# Mutating a minibinder against a TIGR04338 family metallohydrolase

Target, a TIGR04338 family metallohydrolase from Actinomycetota: MTSNAAADDPHRDVVYASENQALPSGGRHFARFADLEAYVESVLAGSWWDREFPAAPIEVQLIRRSRSATFSAAAVDRTGEEAAIWIRDGSWDAVTVVHELAHVGSAQHVASPDPTGPHGQEFATALLLLWREFLGLHAYGALLSGFDDHGVPYRRARLF

Starting binder, 91 residues: GFEREIEALEVAIDIIVFLEQVLENRRKGNKERIREVADSFGEEFKDNDIAKKLFDKVVDAIDDEEKMKKVAKKIKKKFEKLSEDFVLFAV

Folding the sequences together gives this model.
């Protein structure tokens, strides 16, 4: 079974819908790819990341996709040492990179594959934690409400 | 080092996503959406020989369910070894 296949990803659409409803602006926008890279580096080098995702990689390569690309993506080394994040043009914003960082942060704590899917419980928990820390309590509250409304699973114990 | 895997990973992700979007829209009977998906990915793949060949195989199989099953199996097998070392997260 291929990882990340759309047919095996039952929460993908509602996660994206919840993100867009909670913060339709995308949060902070970056005019230069280097500024986006610096933002990601600041998250990965911070004590919060080390505390919340101690087994996740901090060596993450951010890669600009071509203008024709229609989506962003991530890959995580199964040994937990390195990861890559591909960001499409037109999506150089905080919501987009935080989404991919949630994949990186949650990949090492889940038996492979996560029985709830790539946008399931472990991803959703990581995403909520990242939103609370980096995108603000108001946006976080709206995302949490969206997940509750759409039945997106997450670990309540990690949040409350 | 990792640069070679990065290019291979990106190609794998793009082809897998393309295949799944074609399969989903075939199941729904949405021929116009299949055309849009093929046009979008075709532009992305035009400068990568490996991706273009795999893209062409999927397009050639659009109207033949048995051929499509064979093409999908070949694509999954071609990228199976890469998936042993990496977890991939497409959009």
């Amino acid at each position: 079974m291929t990882s990340n296949a759309a047919a095996d990803d039952p929460h993908r659409d509602v996660v994206y819908a919840s993100e867009n409803q909670a913060l339709p602006s995308g949060g902070r926008h970056f005019a230069r790819f280097a500024d986006l890279e610096a933002y990601v580096e600041s998250v990965l080098a911070g004590s919060w990341w080390d505390r919340e995702f101690p087994a996740a990689p901090i060596e993450v390569q951010l890669i600009r996709r071509s203008r024709s690309a229609t989506f962003s993506a991530a890959a995580v080394d199964r040994t937990g040492e390195e990861a890559a994040i591909w960001i499409r043009d037109g999506s150089w914003d905080a919501v987009t990179v935080v989404h991919e960082l949630a994949h990186v942060g949650s990949a090492q704590h889940v038996a492979s594959p996560d029985p709830t899917g790539p946008h399931g419980q472990e991803f959703a928990t990581a995403l909520l934690l990242l939103w609370r820390e980096f995108l603000g309590l108001h946006a976080y509250g709206a995302l949490l409400s969206g997940f509750d409304d759409h039945g997106v699973p997450y670990r309540r114990a990690r949040l409350f | 080092g990792f640069e070679r895997e990065i290019e291979a990973l990106e190609v794998a992700i793009d082809i897998i996503v393309f295949l799944e979007q074609v399969l989903e829209n075939r199941r729904k009977g949405n021929k116009e959406r299949i055309r849009e998906v093929a046009d979008s990915f075709g532009e992305e793949f035009k400068d990568n020989d490996i991706a273009k060949k795999l893209f062409d195989k999927v397009v050639d199989a659009i109207d033949d369910e048995e051929k499509m099953k064979k093409v999908a199996k070949k694509i999954k097998k071609k990228f199976e070894k890469l998936s042993e070392d990496f977890v991939l997260f497409a959009v």

The binder's first helix lies across target Ile63, Phe71, Ala73 and Trp86, while binder Glu10, Asp14 and Glu44 form salt bridges with target Arg65. The binder's C-terminal stretch pairs backbones with the target from Ser72 to Arg78.

All structures and binding outcomes here are computed, and none is measured. Each candidate is built from and compared with the incumbent, the best design so far. Mutations are always in the binder.

## Phe86 to Arg, Val91 to Ile

Phe86 rests on target Asp77. Val91, the last residue, touches target Phe71 and pairs backbones with Ser72. The candidate underperforms in silico and is dropped. Its pose is too uncertain to read contacts from, so either mutation could be responsible.

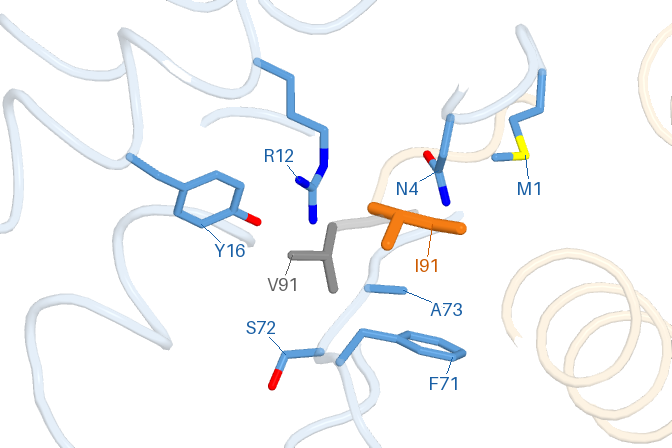
Val91 to Ile near target Phe71 and Ser72, with the old side chain gray, the new one orange and target residues blue. The close-ups each come from a single predicted structure, whose polar contacts are dashed; the text follows the consensus of the predictions, so the two can differ.

## Ile13 to Met

Ile13 sits in the first helix against target Phe71, Ala73 and Trp86. Predicted affinity decreases, so Ile stays. Met loses Ala73, and the pose shifts, breaking the salt bridge from binder Glu44 to target Arg65. A compact, branched side chain may fill this patch better than a long, flexible one.

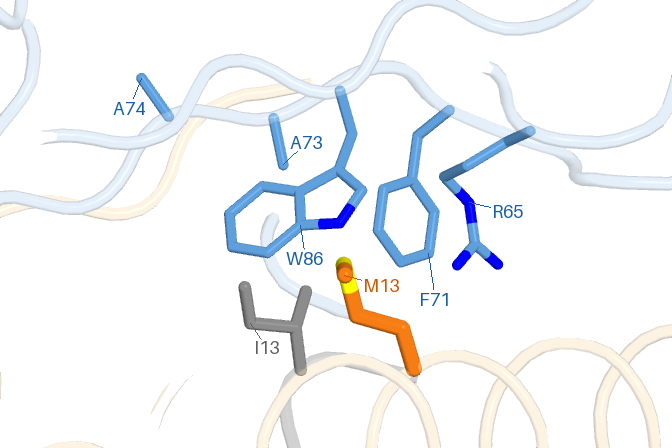
Ile13 to Met among target Phe71, Ala73 and Trp86.

## Glu10 to Asn, Asp85 to Asn

Glu10 forms a salt bridge with target Arg65 and both hydrogen-bonds to and leans on Trp86. Asp85 pairs backbones with target Arg78. The pair is predicted to bind far worse and is discarded. No reliable pose emerges. Losing the charge opposite Arg65 is a plausible cause, though the mutations cannot be separated.

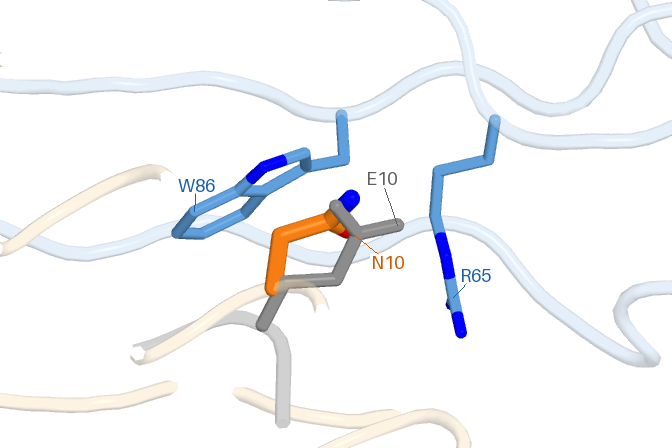
Glu10 to Asn beside target Arg65 and Trp86.

## Leu9 to Lys, Ile13 to Asn

Both first-helix residues touch target Trp86, and Ile13 also meets Phe71 and Ala73. Predicted affinity falls sharply, and the incumbent stands. The binder's placement is uncertain, but polar groups probably suit this hydrophobic surface poorly, since burying them means stripping away their water.

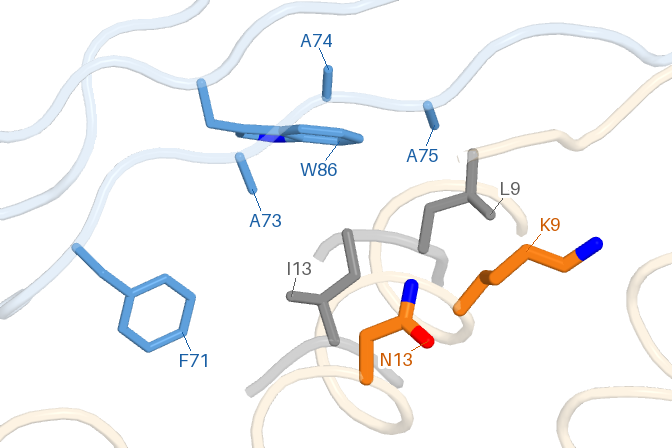
Leu9 to Lys and Ile13 to Asn, laid onto the earlier pose, near target Phe71, Ala73 and Trp86.

## Asp85 to Lys, Val91 to Gly

Asp85 holds target Arg78 through its backbone, while Val91 lies against target Phe71 and Ser72. This candidate outperforms in silico and becomes the incumbent.

Both positions keep their backbone pairing. Gly91 adds backbone hydrogen bonds to target Tyr16, His99, His103 and His119, and binder Ala90 now reaches target Arg12 and Phe71. Removing the side chain may let the chain's end settle into this polar pocket, although Lys85 could share the credit.

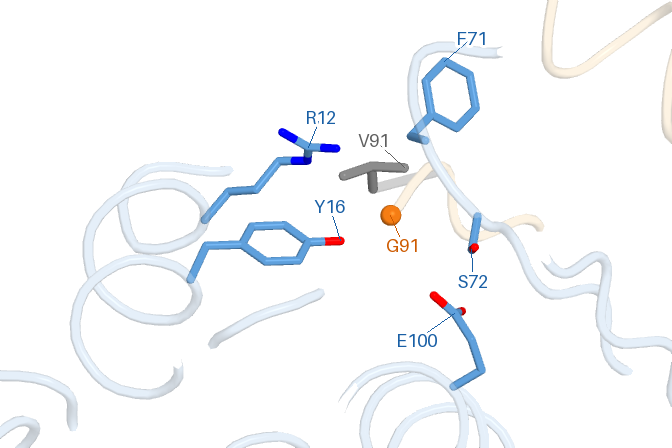
Val91 to Gly near target Arg12, Tyr16, Phe71 and Ser72.

## Phe2 to Arg

Phe2, at the start of the first helix, lies against target Glu82 and Ala84. Predicted affinity increases, and Arg2 is carried forward. It forms a salt bridge with Glu82 and a hydrogen bond to target Gln61. This polar edge of the site seems better served by a complementary charge than by an aromatic ring.

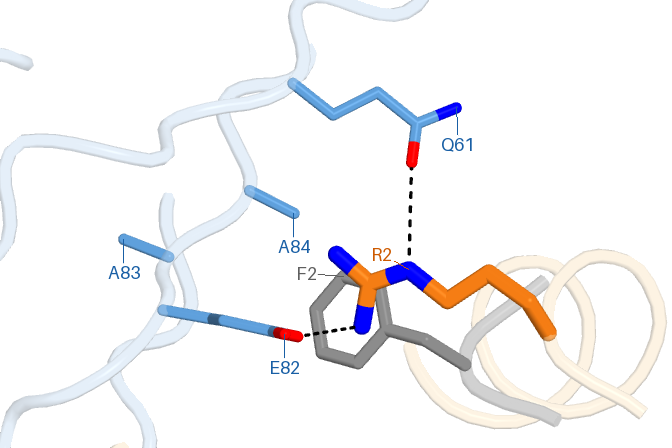
Phe2 to Arg beside target Gln61, Glu82 and Ala84.

## Leu82 to Ile, Glu84 to Asp

In the binder's last helix, Leu82 has no lasting target contact, and Glu84 hydrogen-bonds through its backbone to target Arg78. The candidate underperforms badly in silico and is set aside. Ile82 also makes no lasting contact, while Asp84 only grazes Arg78. Both replacements favor helices less, which might disturb the approach to the strand.

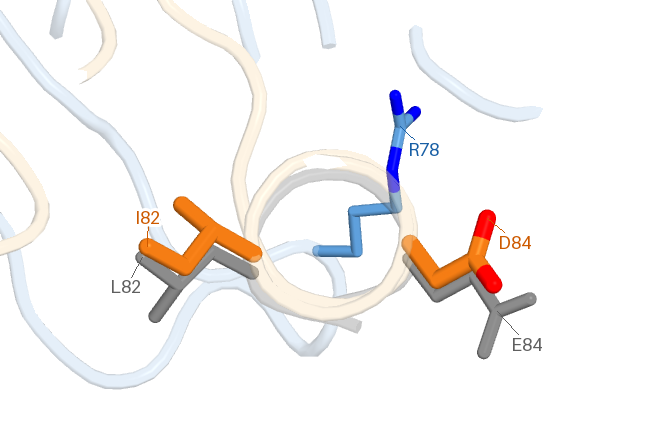
Leu82 to Ile and Glu84 to Asp, with target Arg78.

## Phe89 to Leu

From the binder's strand, Phe89 pairs backbones with target Ala74 and contacts Ala74, Val76, His103, Ala107 and Pro118. Leu is predicted to bind worse, so Phe remains. The backbone pairing survives, but contact with Val76, Ala107 and Pro118 is lost. The smaller side chain apparently underfills the pocket.

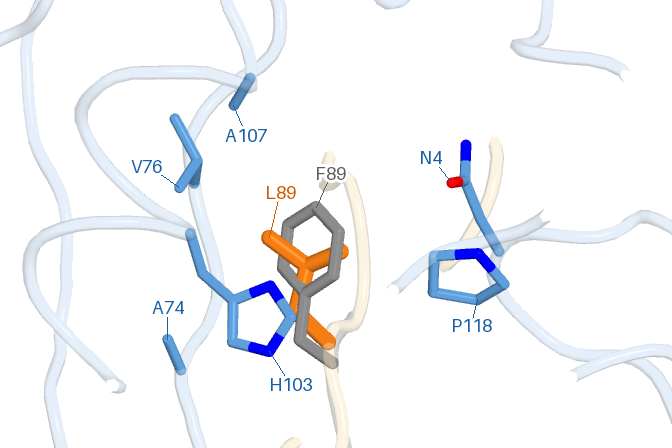
Phe89 to Leu among target Ala74, Val76, His103, Ala107 and Pro118.

## Glu84 to Asp, Leu88 to Phe

Glu84 bonds to target Arg78, and Leu88, in the strand, rests on target Ala75. Predicted affinity drops steeply, and neither mutation is kept. Asp84 again scarcely reaches Arg78, Phe88 moves to Ala73, and binder Glu10 loses its salt bridge with target Arg65. Asp84 is suspect after appearing in both this candidate and the Ile82 one, but it is never tested alone.

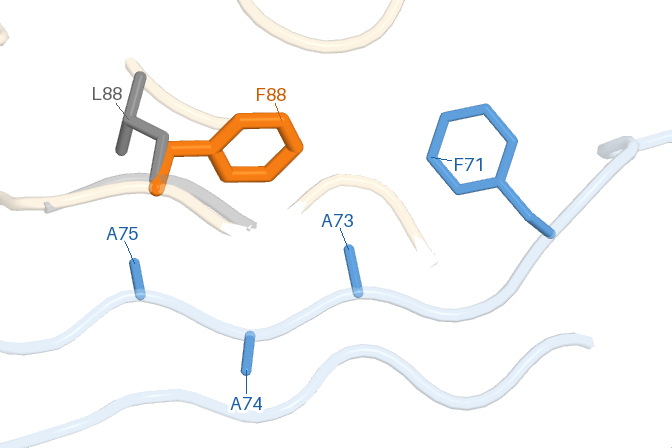
Leu88 to Phe near target Phe71, Ala73 and Ala75.

## Glu10 to Arg, Ser40 to Gly

Glu10 links target Arg65 and Trp86, whereas Ser40, in the second helix, just brushes target Thr70. The candidate is predicted to bind much worse and is rejected. The pose shifts, Arg10 retains only nonpolar contact with Trp86, and Gly40 has no stable partner. Repulsion from Arg65 is a likely contributor, and Gly may also loosen its helix.

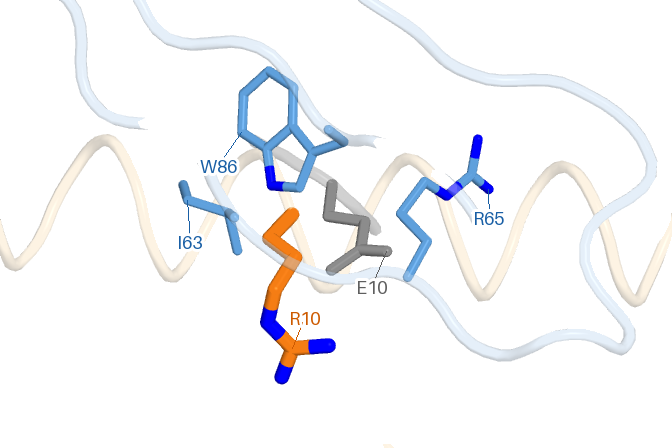
Glu10 to Arg near target Ile63, Arg65 and Trp86.

## Glu10 to Leu, Lys85 to Arg

Glu10 supplies polar bonds to target Arg65 and Trp86, and Lys85 pairs backbones with target Arg78. A large decrease in predicted affinity leaves the incumbent in place. Arg85 keeps the pairing. In a shifted pose, Leu10 touches target Arg65, Phe71, Ala73 and Trp86, but the wider contact probably cannot replace the lost salt bridge and hydrogen bond.

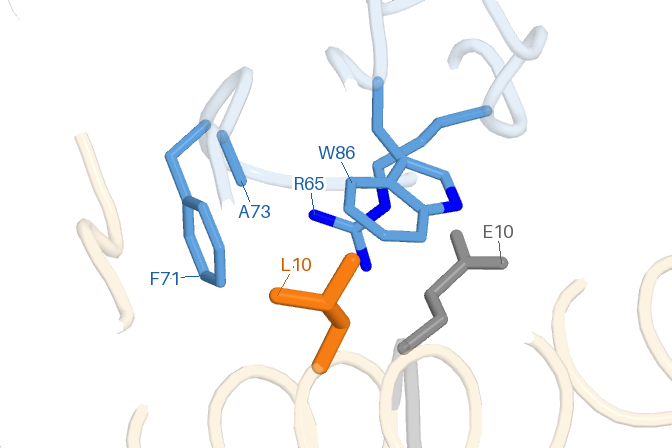
Glu10 to Leu among target Arg65, Phe71, Ala73 and Trp86.

## Leu9 to Gln

Leu9 now lies against target Ala75 and Trp86. The candidate underperforms by a wide margin in silico, so Leu stays. Gln touches the same residues, while binder Arg2 loses its hydrogen bond to target Gln61. The contacts change little for so large an effect, suggesting a cost for burying a polar amide on a hydrophobic patch.

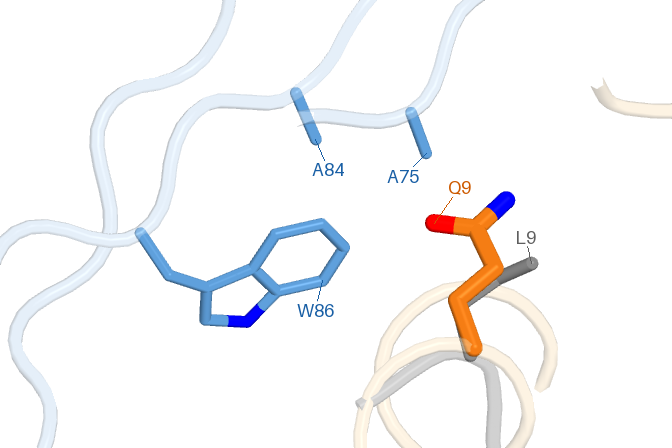
Leu9 to Gln near target Ala75, Ala84 and Trp86.

## Ile16 to Phe, Lys76 to Ala

Ile16, in the first helix, grazes target Asn4, and Lys76, in the last helix, has no persistent target contact. The pair is predicted to bind better, and both mutations join the incumbent. Phe16 only skims target Thr2, and Ala76 gains no partner. The contacts do not explain the improvement.

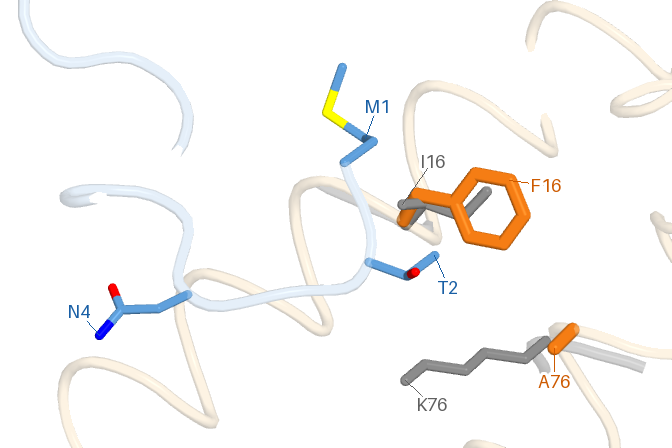
Ile16 to Phe and Lys76 to Ala, with target Met1, Thr2 and Asn4.

## Ile13 to Met, Ala90 to Pro

Ile13 contacts target Phe71, Ala73 and Trp86. Ala90 touches Phe71 and makes a backbone hydrogen bond to target Arg12. Predicted affinity decreases, and the incumbent holds. Pro90 keeps those contacts and adds target Met1, but Met13 loses Trp86. Met13 underperforms alone in the earlier design, so it may account for this result too.

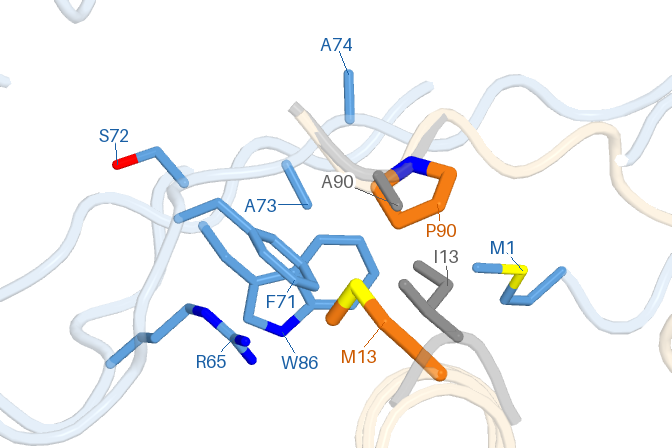
Ile13 to Met and Ala90 to Pro near target Met1, Phe71, Ala73 and Trp86.

## Glu20 to Ala, Ser40 to Ala

Glu20, in the first helix, rests on target Thr2, and Ser40 lightly touches target Thr70. Predicted affinity is essentially unchanged, and the pair is not adopted. Ala20 just reaches target Ala6, and Ala40 makes no lasting contact. Both positions appear peripheral.

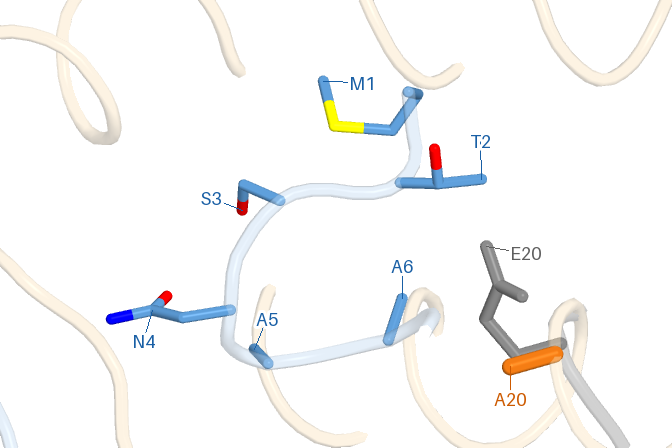
Glu20 to Ala beside the target's N-terminal residues, Met1 to Ala6.

## Ser40 to Ala, Val87 to Asn

Ser40 skims target Thr70. Val87, in the strand, pairs backbones with target Val76 and leans on Arg78. The candidate performs about as well in silico as the incumbent, which stays. Ala40 again lacks a partner. Asn87 preserves the contacts of Val and adds hydrogen bonds to target Arg78 and the backbone of Ala107, which may only repay the cost of desolvating it.

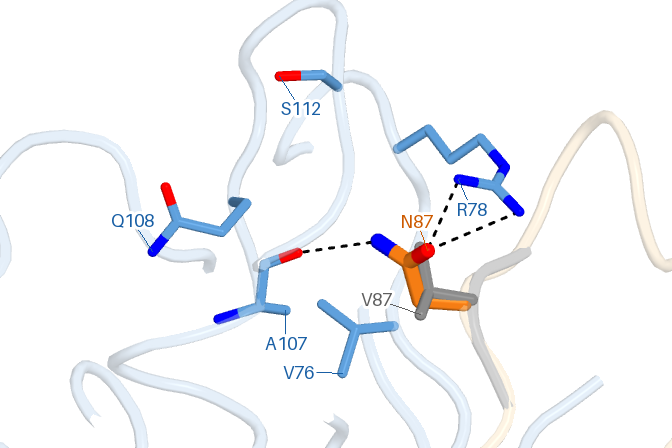
Val87 to Asn near target Val76, Arg78 and Ala107.

## What this target wants from a binder

The best design carries Phe2 to Arg, Ile16 to Phe, Lys76 to Ala, Asp85 to Lys and Val91 to Gly. It is predicted to bind far better than the start, with a confidently modelled interface.

Final binder: GREREIEALEVAIDIFVFLEQVLENRRKGNKERIREVADSFGEEFKDNDIAKKLFDKVVDAIDDEEKMKKVAKKIAKKFEKLSEKFVLFAG

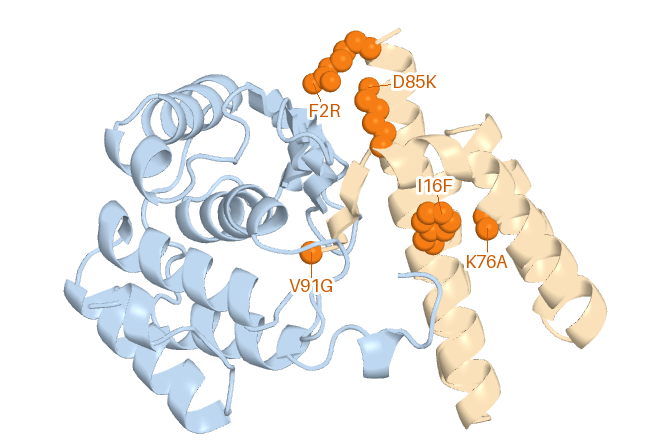
The final complex, with the target pale blue, the binder pale orange and the side chains that differ from the start as orange spheres.

On the binder's first helix, the predictions favor hydrophobic Leu9 and branched Ile13 against the patch around target Trp86. They also favor an acid at position 10, facing target Arg65 alongside binder Asp14 and Glu44, and a positive Arg2 opposite target Glu82.

At the binder's C-terminus, they favor intact backbone pairing, a large aromatic at position 89 for the pocket by target His103 and Pro118, and a terminal Gly91, seen only together with Lys85, which in the final model forms a salt bridge with target Glu82. Binder positions 20, 40 and 87 appear to tolerate the Ala or Asn tried there.

The predictions argue against a polar residue at binder position 9, Met at 13 and the smaller Leu at 89. On the weaker evidence of paired mutations, they also suggest avoiding Asn at 13, Asp at 84 and any loss of the negative charge at 10.